# An antibody Fv on a helical face of an archaeal exosome protein

Let's begin with the surface our antibody covers: a largely acidic helical face, with a few basic and hydrophobic side chains, running into a C-terminal loop. It belongs to an exosome protein from a Thermoplasmatota archaeon, and our sequence may be just one domain.

Target: MVTFHYIEFKTYCHATENLDKVKKAIENLVGQELEMEVSDAEGYYGNPIKILEGKISRNREMDAFFDRLPREIIKRLLDDLERRIDERCNFFFRIDKGKAYDEEFSLTRGDYSIRVRARVESYPSRKETAVEKMEEYLPFGKESA

Starting Fv: VH: QVQLQESGPGLVAPSQSLSITCTVSGFPLDDYYMNWVRQPPGKGLEWLGMINFSGNTYYNSALKSRLSISKDNSKSQVFLKMNSLHTDDTARYYCARQYRRRFPYWGQGTTVTVSS VL: DIVLTQSPASLSASVGETVTITCRASGNIDNYLAWYQQKQGKSPQLLVYYASNLADGVPSRFSGSGSGTQYSLKINSLQPDDFGSYYCQHYSYSSVTFGGGTKLEIK

In silico complex, binder last:
Amino acid sequence: MVTFHYIEFKTYCHATENLDKVKKAIENLVGQELEMEVSDAEGYYGNPIKILEGKISRNREMDAFFDRLPREIIKRLLDDLERRIDERCNFFFRIDKGKAYDEEFSLTRGDYSIRVRARVESYPSRKETAVEKMEEYLPFGKESA
Amino acid sequence: QVQLQESGPGLVAPSQSLSITCTVSGFPLDDYYMNWVRQPPGKGLEWLGMINFSGNTYYNSALKSRLSISKDNSKSQVFLKMNSLHTDDTARYYCARQYRRRFPYWGQGTTVTVSS
Amino acid sequence: DIVLTQSPASLSASVGETVTITCRASGNIDNYLAWYQQKQGKSPQLLVYYASNLADGVPSRFSGSGSGTQYSLKINSLQPDDFGSYYCQHYSYSSVTFGGGTKLEIK
Repeated sequence: MVTFHYIEFKTYCHATENLDKVKKAIENLVGQELEMEVSDAEGYYGNPIKILEGKISRNREMDAFFDRLPREIIKRLLDDLERRIDERCNFFFRIDKGKAYDEEFSLTRGDYSIRVRARVESYPSRKETAVEKMEEYLPFGKESA
Repeated sequence: QVQLQESGPGLVAPSQSLSITCTVSGFPLDDYYMNWVRQPPGKGLEWLGMINFSGNTYYNSALKSRLSISKDNSKSQVFLKMNSLHTDDTARYYCARQYRRRFPYWGQGTTVTVSS
Repeated sequence: DIVLTQSPASLSASVGETVTITCRASGNIDNYLAWYQQKQGKSPQLLVYYASNLADGVPSRFSGSGSGTQYSLKINSLQPDDFGSYYCQHYSYSSVTFGGGTKLEIK
């Protein structure tokens, strides 16, 4: 059973940051080495920044990503599912980038973040169905088999 | 062993408030959504509301103005308060532990009679 | 809000018979429907979830089926312990709805 089409990860590397450390932060979150595209852009004030983007699309890798997330993150994602899934069945959340470098994962609303976008496979393709699917999928509070 | 037990006032006068406590054991309360459901004598089940992991609450829209749910994770207790009681609020009140979209564990319920 | 309509409201049957109880939803609920049994004077007990999955310890003579807006609970070879009330339930967007119930009585 396919749960996601893919999971995308995006973060920024500001001019004052070390690119290798930013890459490590995102790879710590994903739990594996990740082939990333790096591109140049300008920030809000015209300052140079780099955009790092990566994707995983193999079912085992995507399941492992969610299985490794701390229980406190899963609880907050479950509480907020309706707000975190859009009409195109994208499931969004942000992880603190600084903490991720230290292998500590926490949700954030701030810009110093790794942005996660998981494209939920739902049939029919509706927000309500994707929310229902994610509530059943996320690995927390499971009854014993 | 999972246990849920409701404790309430038994008899309450109309226009007054109802307070019921659900005391749980055998599981950490902060790992589960908790729900309140009532059943008037001889009638069906009516959902009242729920409280999520972080303490946010959701209520039956018809009753929302009169309901308040809270919890104390450290005491393993969930609380239901209902204001402005009517005789139609006479019912057995249950707490239930949620798993996904279903309720596999229920308390025994406590009967509340609203009578002058 | 989804409204669940159960039928029949009551029925009488003998031990050994097969009965079917239905639940209709006011809109598509994508199989997110549960069934509960409530014996007289007892708390509800989960029987079926996601339309057709039996909860742990539920005898195989119970089965759920349906899709979209129409769902059924079937009880084969009724036992004396099966008499009581049955409720369907749906959960959506932190809102829960129960059907009106079906009372199953011994003939």

All the structures and binding outcomes here are computational estimates, and none has been measured.

Antibody residues carry HC or LC, for heavy or light chain, and are numbered sequentially along each chain. Residues without a chain label belong to the target. A script chooses the swaps, and we compare each mutant with the reference, the best design so far.

## The HC CDR1 and CDR2 loops and their surroundings

We start with HC p.Asn52Thr and LC p.Asp30Gly. HC Asn52 rests against Asp79, while LC Asp30 forms a salt bridge with Arg126 and sits near the like charge of Glu132. Predicted affinity falls sharply. No reliable pose emerges, so we cannot say whether the lost charge pair or the branched threonine is responsible.

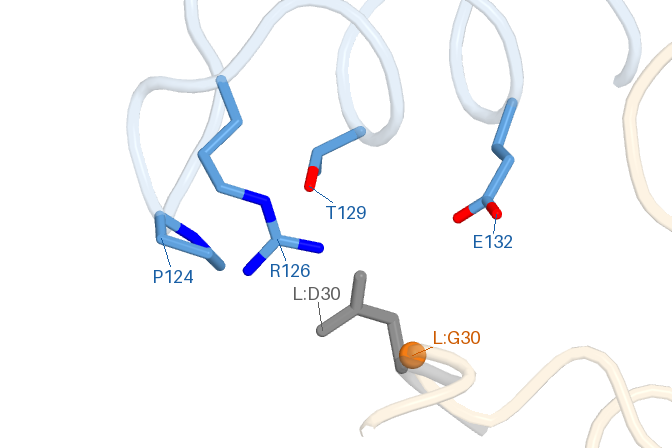
LC p.Asp30Gly near Arg126 and Glu132, laid onto the reference pose, with the old side chain gray, the new one orange and target residues blue. Each close-up shows one of several predicted models, with close polar atoms joined by dashes; the text counts only contacts that most of the models share.

Next come HC p.Tyr33Glu and HC p.Asn52Leu. Both original residues touch Asp79, and the tyrosine hydrogen-bonds to its side chain and to the backbone of Leu78 and Asp79. Again there is a steep fall in predicted affinity, and the pose is uncertain. A glutamate beside Asp79 could be repelled, though the swaps are not tested separately.

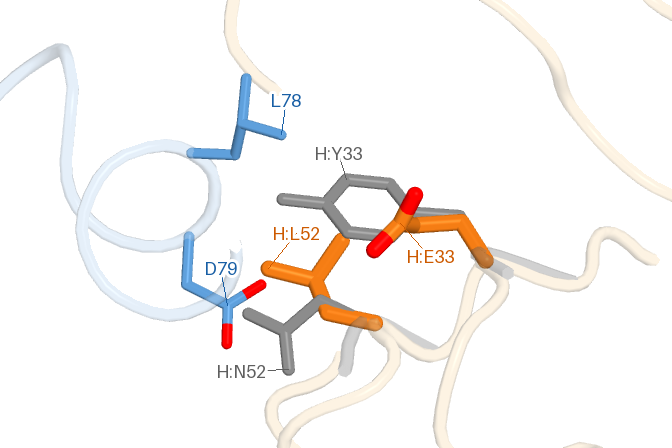
HC p.Tyr33Glu and HC p.Asn52Leu beside Leu78 and Asp79, laid onto the reference pose.

Now take HC p.Tyr33Trp, replacing that same tyrosine, with LC p.Tyr91Arg in CDR3, where the old residue has no steady contact. Predicted affinity rises, and this mutant becomes the reference. The tryptophan keeps a hydrogen bond to Asp79, and the arginine forms a salt bridge with Glu135. LC Tyr93 also gains backbone partners at Leu78, Asp79 and Leu81, while leaving Glu128. A retained ring and a new complementary charge both make sense here, but we cannot divide the credit.

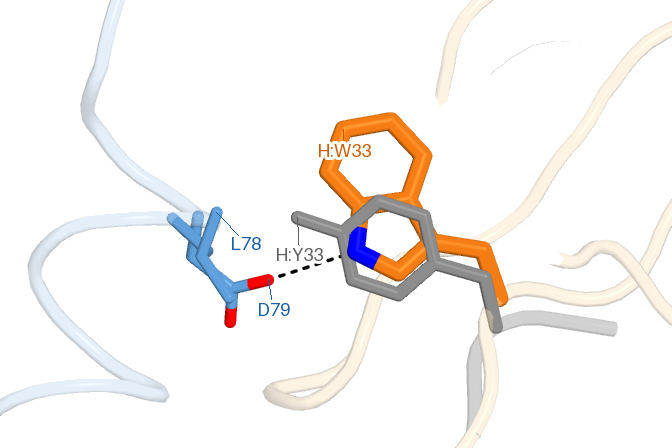
HC p.Tyr33Trp beside Leu78 and Asp79.

The following mutant combines HC p.Phe53Asp with HC p.Tyr105His. HC Phe53 lies against Lys75, Leu78, Asp79 and Phe140, and its backbone hydrogen-bonds to Asp79; HC Tyr105 only grazes Glu143. Predicted affinity falls a long way, with no dependable pose. I suspect the aspartate, which puts a charge where a ring meets hydrophobic neighbours.

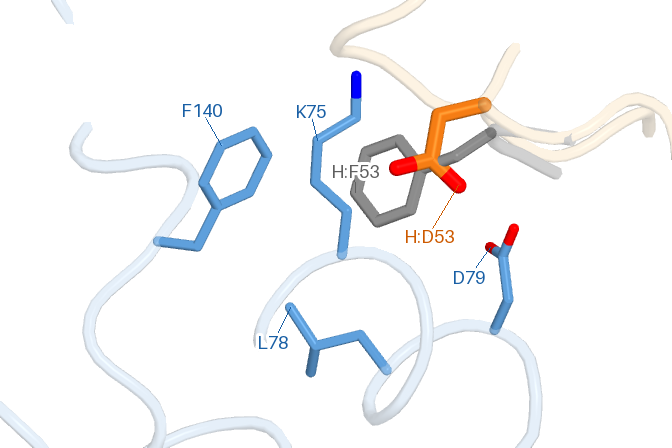
HC p.Phe53Asp among Lys75, Leu78, Asp79 and Phe140, laid onto the reference pose.

What about HC p.Phe53Ala with HC p.Asp30Ser? Besides the ring, this replaces an aspartate that holds Lys75 through a salt bridge and a backbone hydrogen bond. The fall in predicted affinity is large, and the model cannot settle on a pose. Lost packing, lost charge pairing or both could explain it.

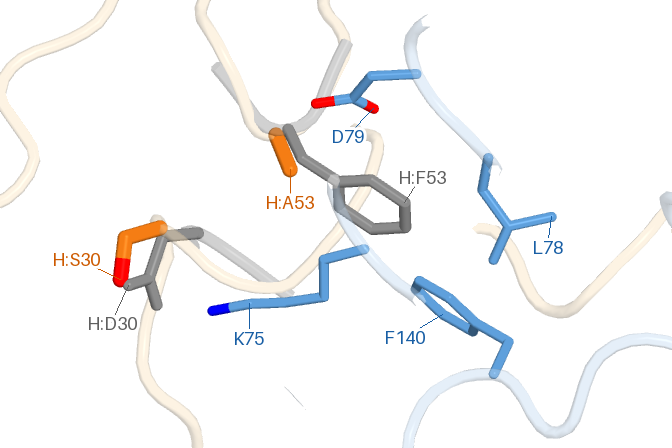
HC p.Phe53Ala and HC p.Asp30Ser near Lys75, Leu78, Asp79 and Phe140.

## Along the helices and onto Phe140

Consider HC p.Tyr99Ile with LC p.Tyr93Gly, both in CDR3 loops. HC Tyr99 lies along Gly141 to Glu143, hydrogen-bonding to the Gly141 backbone. LC Tyr93 bonds to the backbone from Leu78 to Leu81 and leans on Leu81, Glu82 and Val131. Predicted affinity falls. The isoleucine only skims the target's tail, and the glycine hardly reaches Glu82. HC Arg100 shifts toward Glu135 and Lys142, and HC Arg102 loses Glu136. The smaller residues probably leave both patches poorly covered.

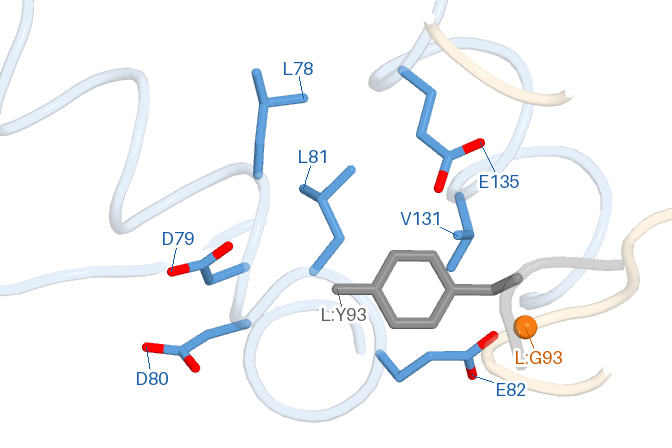
LC p.Tyr93Gly opposite Leu78 to Glu82, Val131 and Glu135.

Then we have HC p.Asp31Tyr and HC p.Asn52Phe. The aspartate forms salt bridges with Arg71 and Lys75 and touches Phe140; the asparagine sits against Asp79. Predicted affinity falls heavily. Without a trustworthy pose, lost salt bridges and crowding by the new rings are only possibilities.

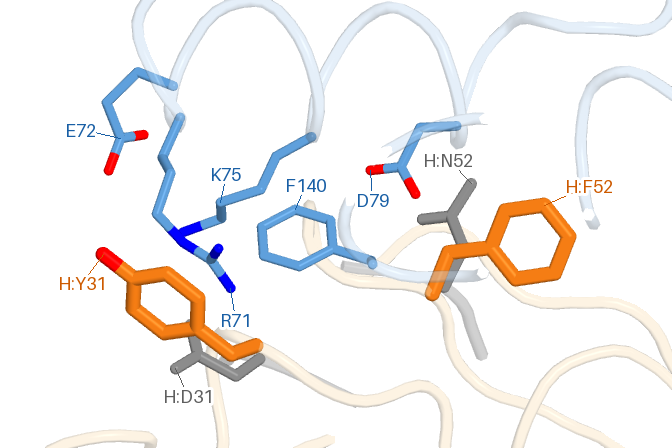
HC p.Asp31Tyr and HC p.Asn52Phe near Arg71, Glu72, Lys75, Asp79 and Phe140.

HC p.Phe53Gln comes alone, changing the ring that sits among Lys75, Leu78, Asp79 and Phe140. Down goes predicted affinity, by a wide margin, and no clear pose remains. This time we can blame one position: a flexible polar side chain presumably cannot replace the ring's hydrophobic packing.

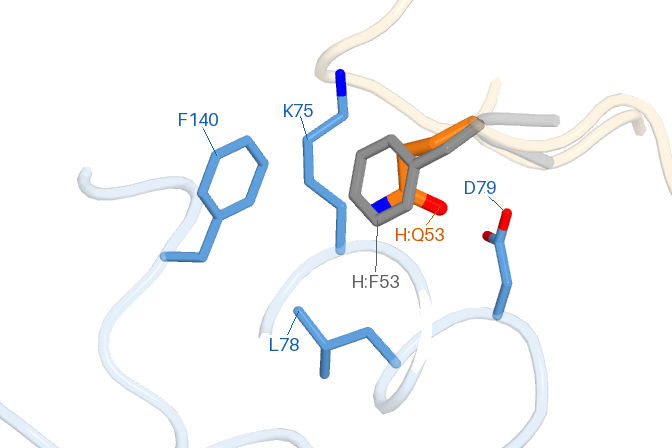
HC p.Phe53Gln among Lys75, Leu78, Asp79 and Phe140, laid onto the reference pose.

Another single swap, HC p.Trp33Lys, replaces the tryptophan that hydrogen-bonds to Asp79. Predicted affinity falls sharply. Yet the lysine finds a salt bridge with Glu135 and a hydrogen bond to the Leu78 backbone. Meanwhile, HC Tyr99 loses its packing on Gly141, and LC Tyr93 its bond to Leu81. Aromatic bulk may matter more here than charge, perhaps by supporting neighbouring loops.

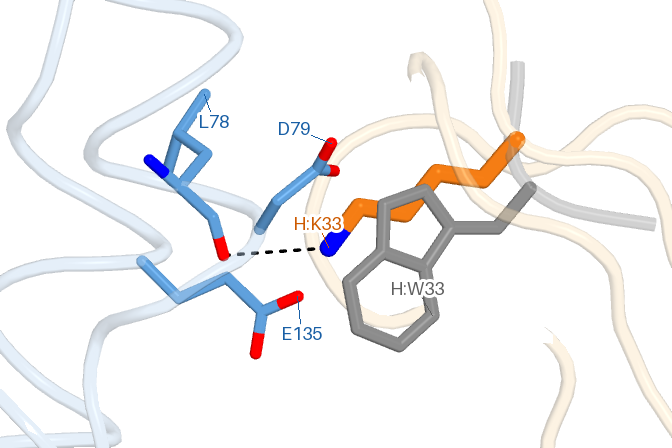
HC p.Trp33Lys with Leu78, Asp79 and Glu135.

Now we pair HC p.Phe53Arg with HC p.Arg102Thr, changing the ring beside Leu78 and Phe140 and an arginine that forms a salt bridge with Glu136. We see a large fall in predicted affinity and no credible pose. Either swap could contribute.

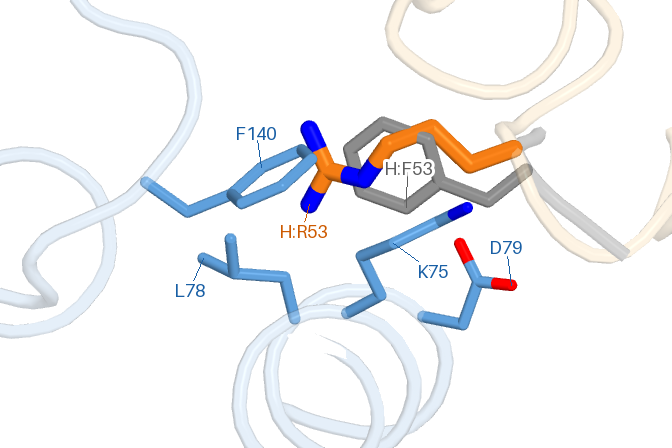
HC p.Phe53Arg, from the paired mutant, among Lys75, Leu78, Asp79 and Phe140, laid onto the reference pose.

Here is HC p.Phe53Arg by itself, replacing the same ring with HC Arg102 left in place. Predicted affinity again falls steeply, and the pose stays unresolved. So this swap is enough to do the damage. Even with Asp79 nearby, a positive charge seems a poor substitute for hydrophobic contact.

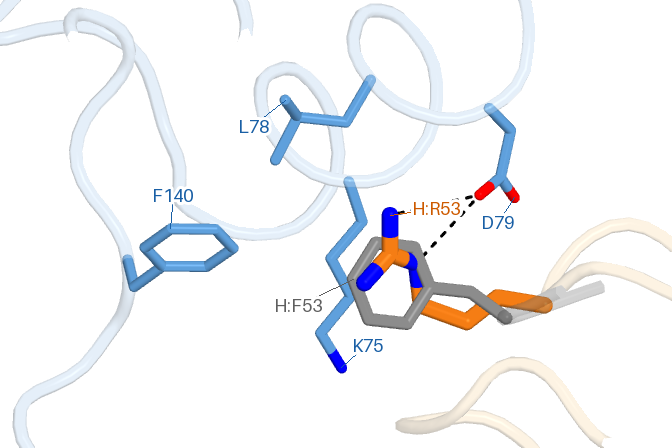
HC p.Phe53Arg alone, with Lys75, Leu78, Asp79 and Phe140.

Next, HC p.Asp31Lys accompanies LC p.Tyr93Ala. The aspartate pairs with Arg71 and Lys75, and the tyrosine spans Leu78 to Glu82 and Val131. This mutant's predicted affinity falls far below the reference, without a reliable pose. Lysine would face like charges and alanine would leave a gap, so both are suspects.

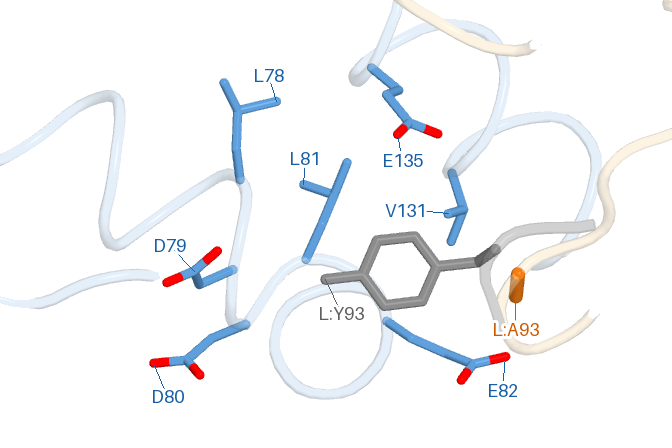
LC p.Tyr93Ala opposite Leu78 to Glu82, Val131 and Glu135, laid onto the reference pose.

## The target's tail

At the base of HC CDR3, we try HC p.Arg97His and HC p.Tyr105Trp. The arginine forms a salt bridge with Glu143, which the tyrosine just brushes. Predicted affinity falls. The histidine makes only glancing contact, although the tryptophan bonds to the Glu143 backbone and rests on Ser144. HC Arg102 picks up Glu143, and HC Tyr32 bonds to the Lys142 backbone. Those gains apparently do not compensate for losing the arginine.

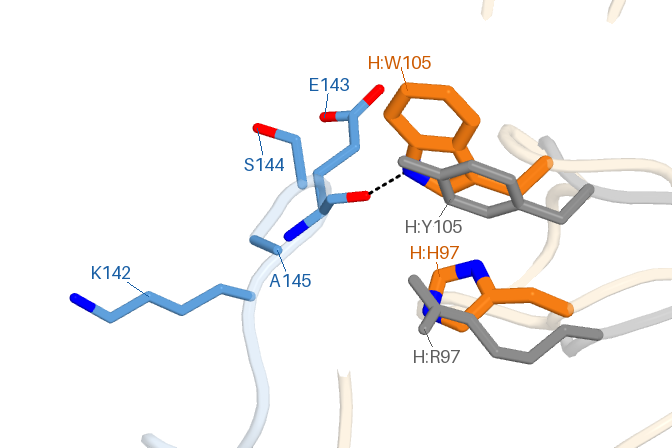
HC p.Arg97His and HC p.Tyr105Trp beside Lys142 to Ala145.

HC p.Arg97Lys changes that same partner of Glu143 while keeping its charge. Here too, predicted affinity falls. The lysine loses the salt bridge and merely grazes Ala145, suggesting that arginine's reach and hydrogen-bonding geometry matter.

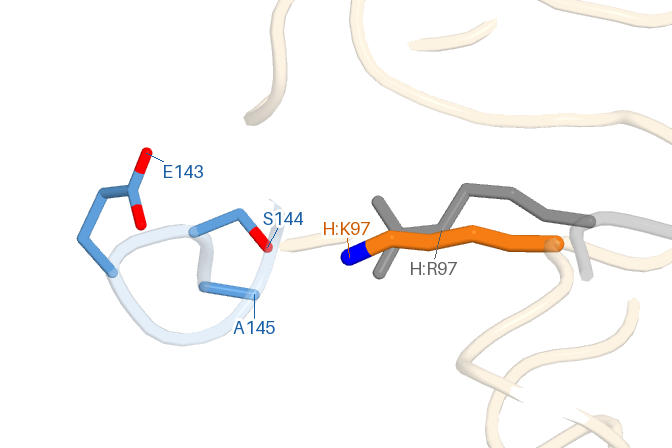
HC p.Arg97Lys beside Glu143, Ser144 and Ala145.

## The patch around Asp79 and Glu82

Our next mutant carries LC p.Ala55Ser and LC p.Tyr93Trp. The alanine, in CDR2, has no steady contact; the tyrosine bonds to the backbone from Leu78 to Leu81 and lies on Leu81, Glu82 and Val131. Predicted affinity rises, giving us a new reference. The tryptophan gives up those hydrogen bonds but covers Asp79 to Glu82 and Val131, while the serine brushes Glu143. HC Arg97 shifts to the Glu143 backbone, HC Arg102 takes over its salt bridge, and HC Arg100 bonds to the Glu135 backbone. Broader packing is a plausible explanation, though neither swap is isolated.

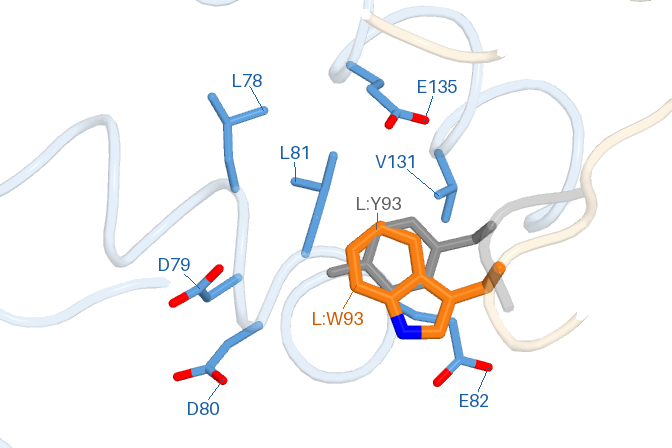
LC p.Tyr93Trp with Leu78 to Glu82, Val131 and Glu135.

Now HC p.Asn52Leu returns, this time with LC p.Trp93Arg. The asparagine touches Asp79, and the tryptophan covers the patch just described. Up goes predicted affinity, and we carry both swaps forward. The leucine still rests on Asp79. The arginine keeps the packing on Leu81, Glu82 and Val131, bonds to the Leu78 and Asp79 backbone, and forms salt bridges with Glu82 and Glu135. Elsewhere, some packing on the tail and Glu136 is lost, while HC Trp33 meets Leu78 and HC Val2 meets Ala145.

Arginine's combination of length and charge probably suits this acidic patch, though the leucine may contribute. Since leucine is tolerated here, the earlier fall with HC p.Tyr33Glu points more toward the glutamate.

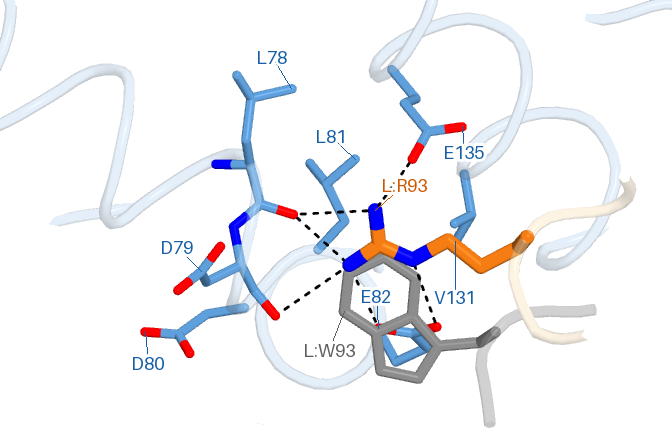
LC p.Trp93Arg with Leu78 to Glu82, Val131 and Glu135.

HC p.Ser54Ile replaces a CDR2 serine that hydrogen-bonds to Asp79 through both side chain and backbone. Predicted affinity rises, and this mutant becomes the reference. The isoleucine keeps the backbone bond and settles against Arg76 and Asp79. That packing seems to outweigh the loss of the hydroxyl and of HC Trp33's hydrogen bond to Asp79.

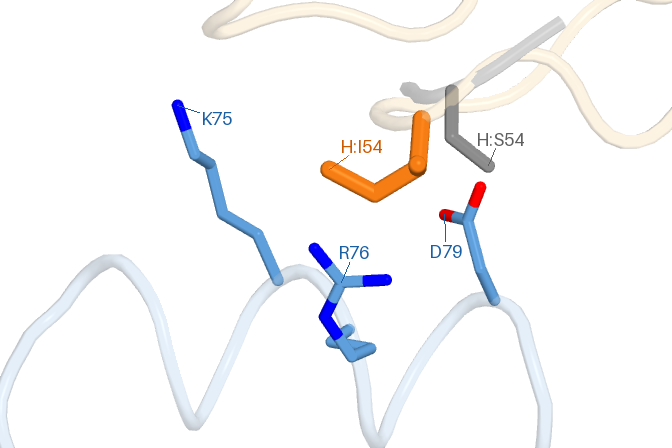
HC p.Ser54Ile beside Lys75, Arg76 and Asp79.

## What this target wants

That mutant is our best overall, with a confidently modelled interface and predicted affinity far above the start. It carries HC p.Tyr33Trp, p.Asn52Leu and p.Ser54Ile, and LC p.Ala55Ser, p.Tyr91Arg and p.Tyr93Arg.

Final Fv: VH: QVQLQESGPGLVAPSQSLSITCTVSGFPLDDYWMNWVRQPPGKGLEWLGMILFIGNTYYNSALKSRLSISKDNSKSQVFLKMNSLHTDDTARYYCARQYRRRFPYWGQGTTVTVSS VL: DIVLTQSPASLSASVGETVTITCRASGNIDNYLAWYQQKQGKSPQLLVYYASNLSDGVPSRFSGSGSGTQYSLKINSLQPDDFGSYYCQHRSRSSVTFGGGTKLEIK

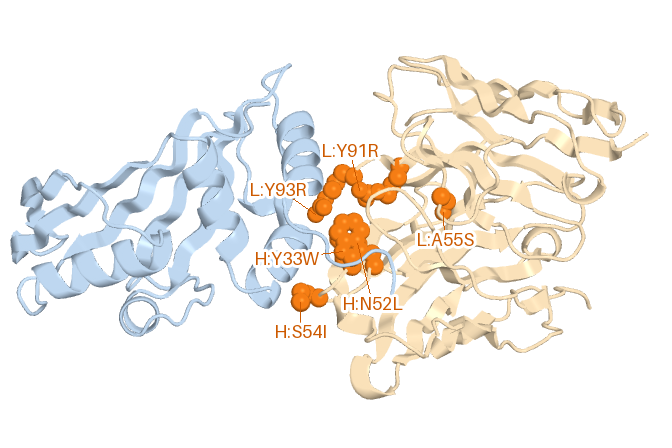
The whole final complex, with the target pale blue, the binder pale orange and side chains that differ from the start as orange spheres.

The predictions favor a hydrophobic centre surrounded by matched charges. Keep HC Phe53 against Leu78 and Phe140, and a large aromatic at HC 33, where tryptophan ends up against Glu135 and Phe140. Beside Asp79, isoleucine helps at HC 54 and leucine is accommodated at HC 52.

Around that centre, they favor arginine at LC 91 and LC 93 for Glu135 and Glu82, and at HC 97 for Glu143. The best design also retains HC Tyr99 and HC Arg100 to Arg102 along the acidic helix and tail, and HC Asp30 and HC Asp31 facing Lys75, though none of these is tested alone.

What the predictions disfavor is a small, polar or charged residue at HC 53, a charge at HC 33, a replacement for HC Arg97 and, on evidence from paired swaps, a tiny residue at LC 93. Even on this acidic surface, a new salt bridge need not repay the loss of a well-placed ring.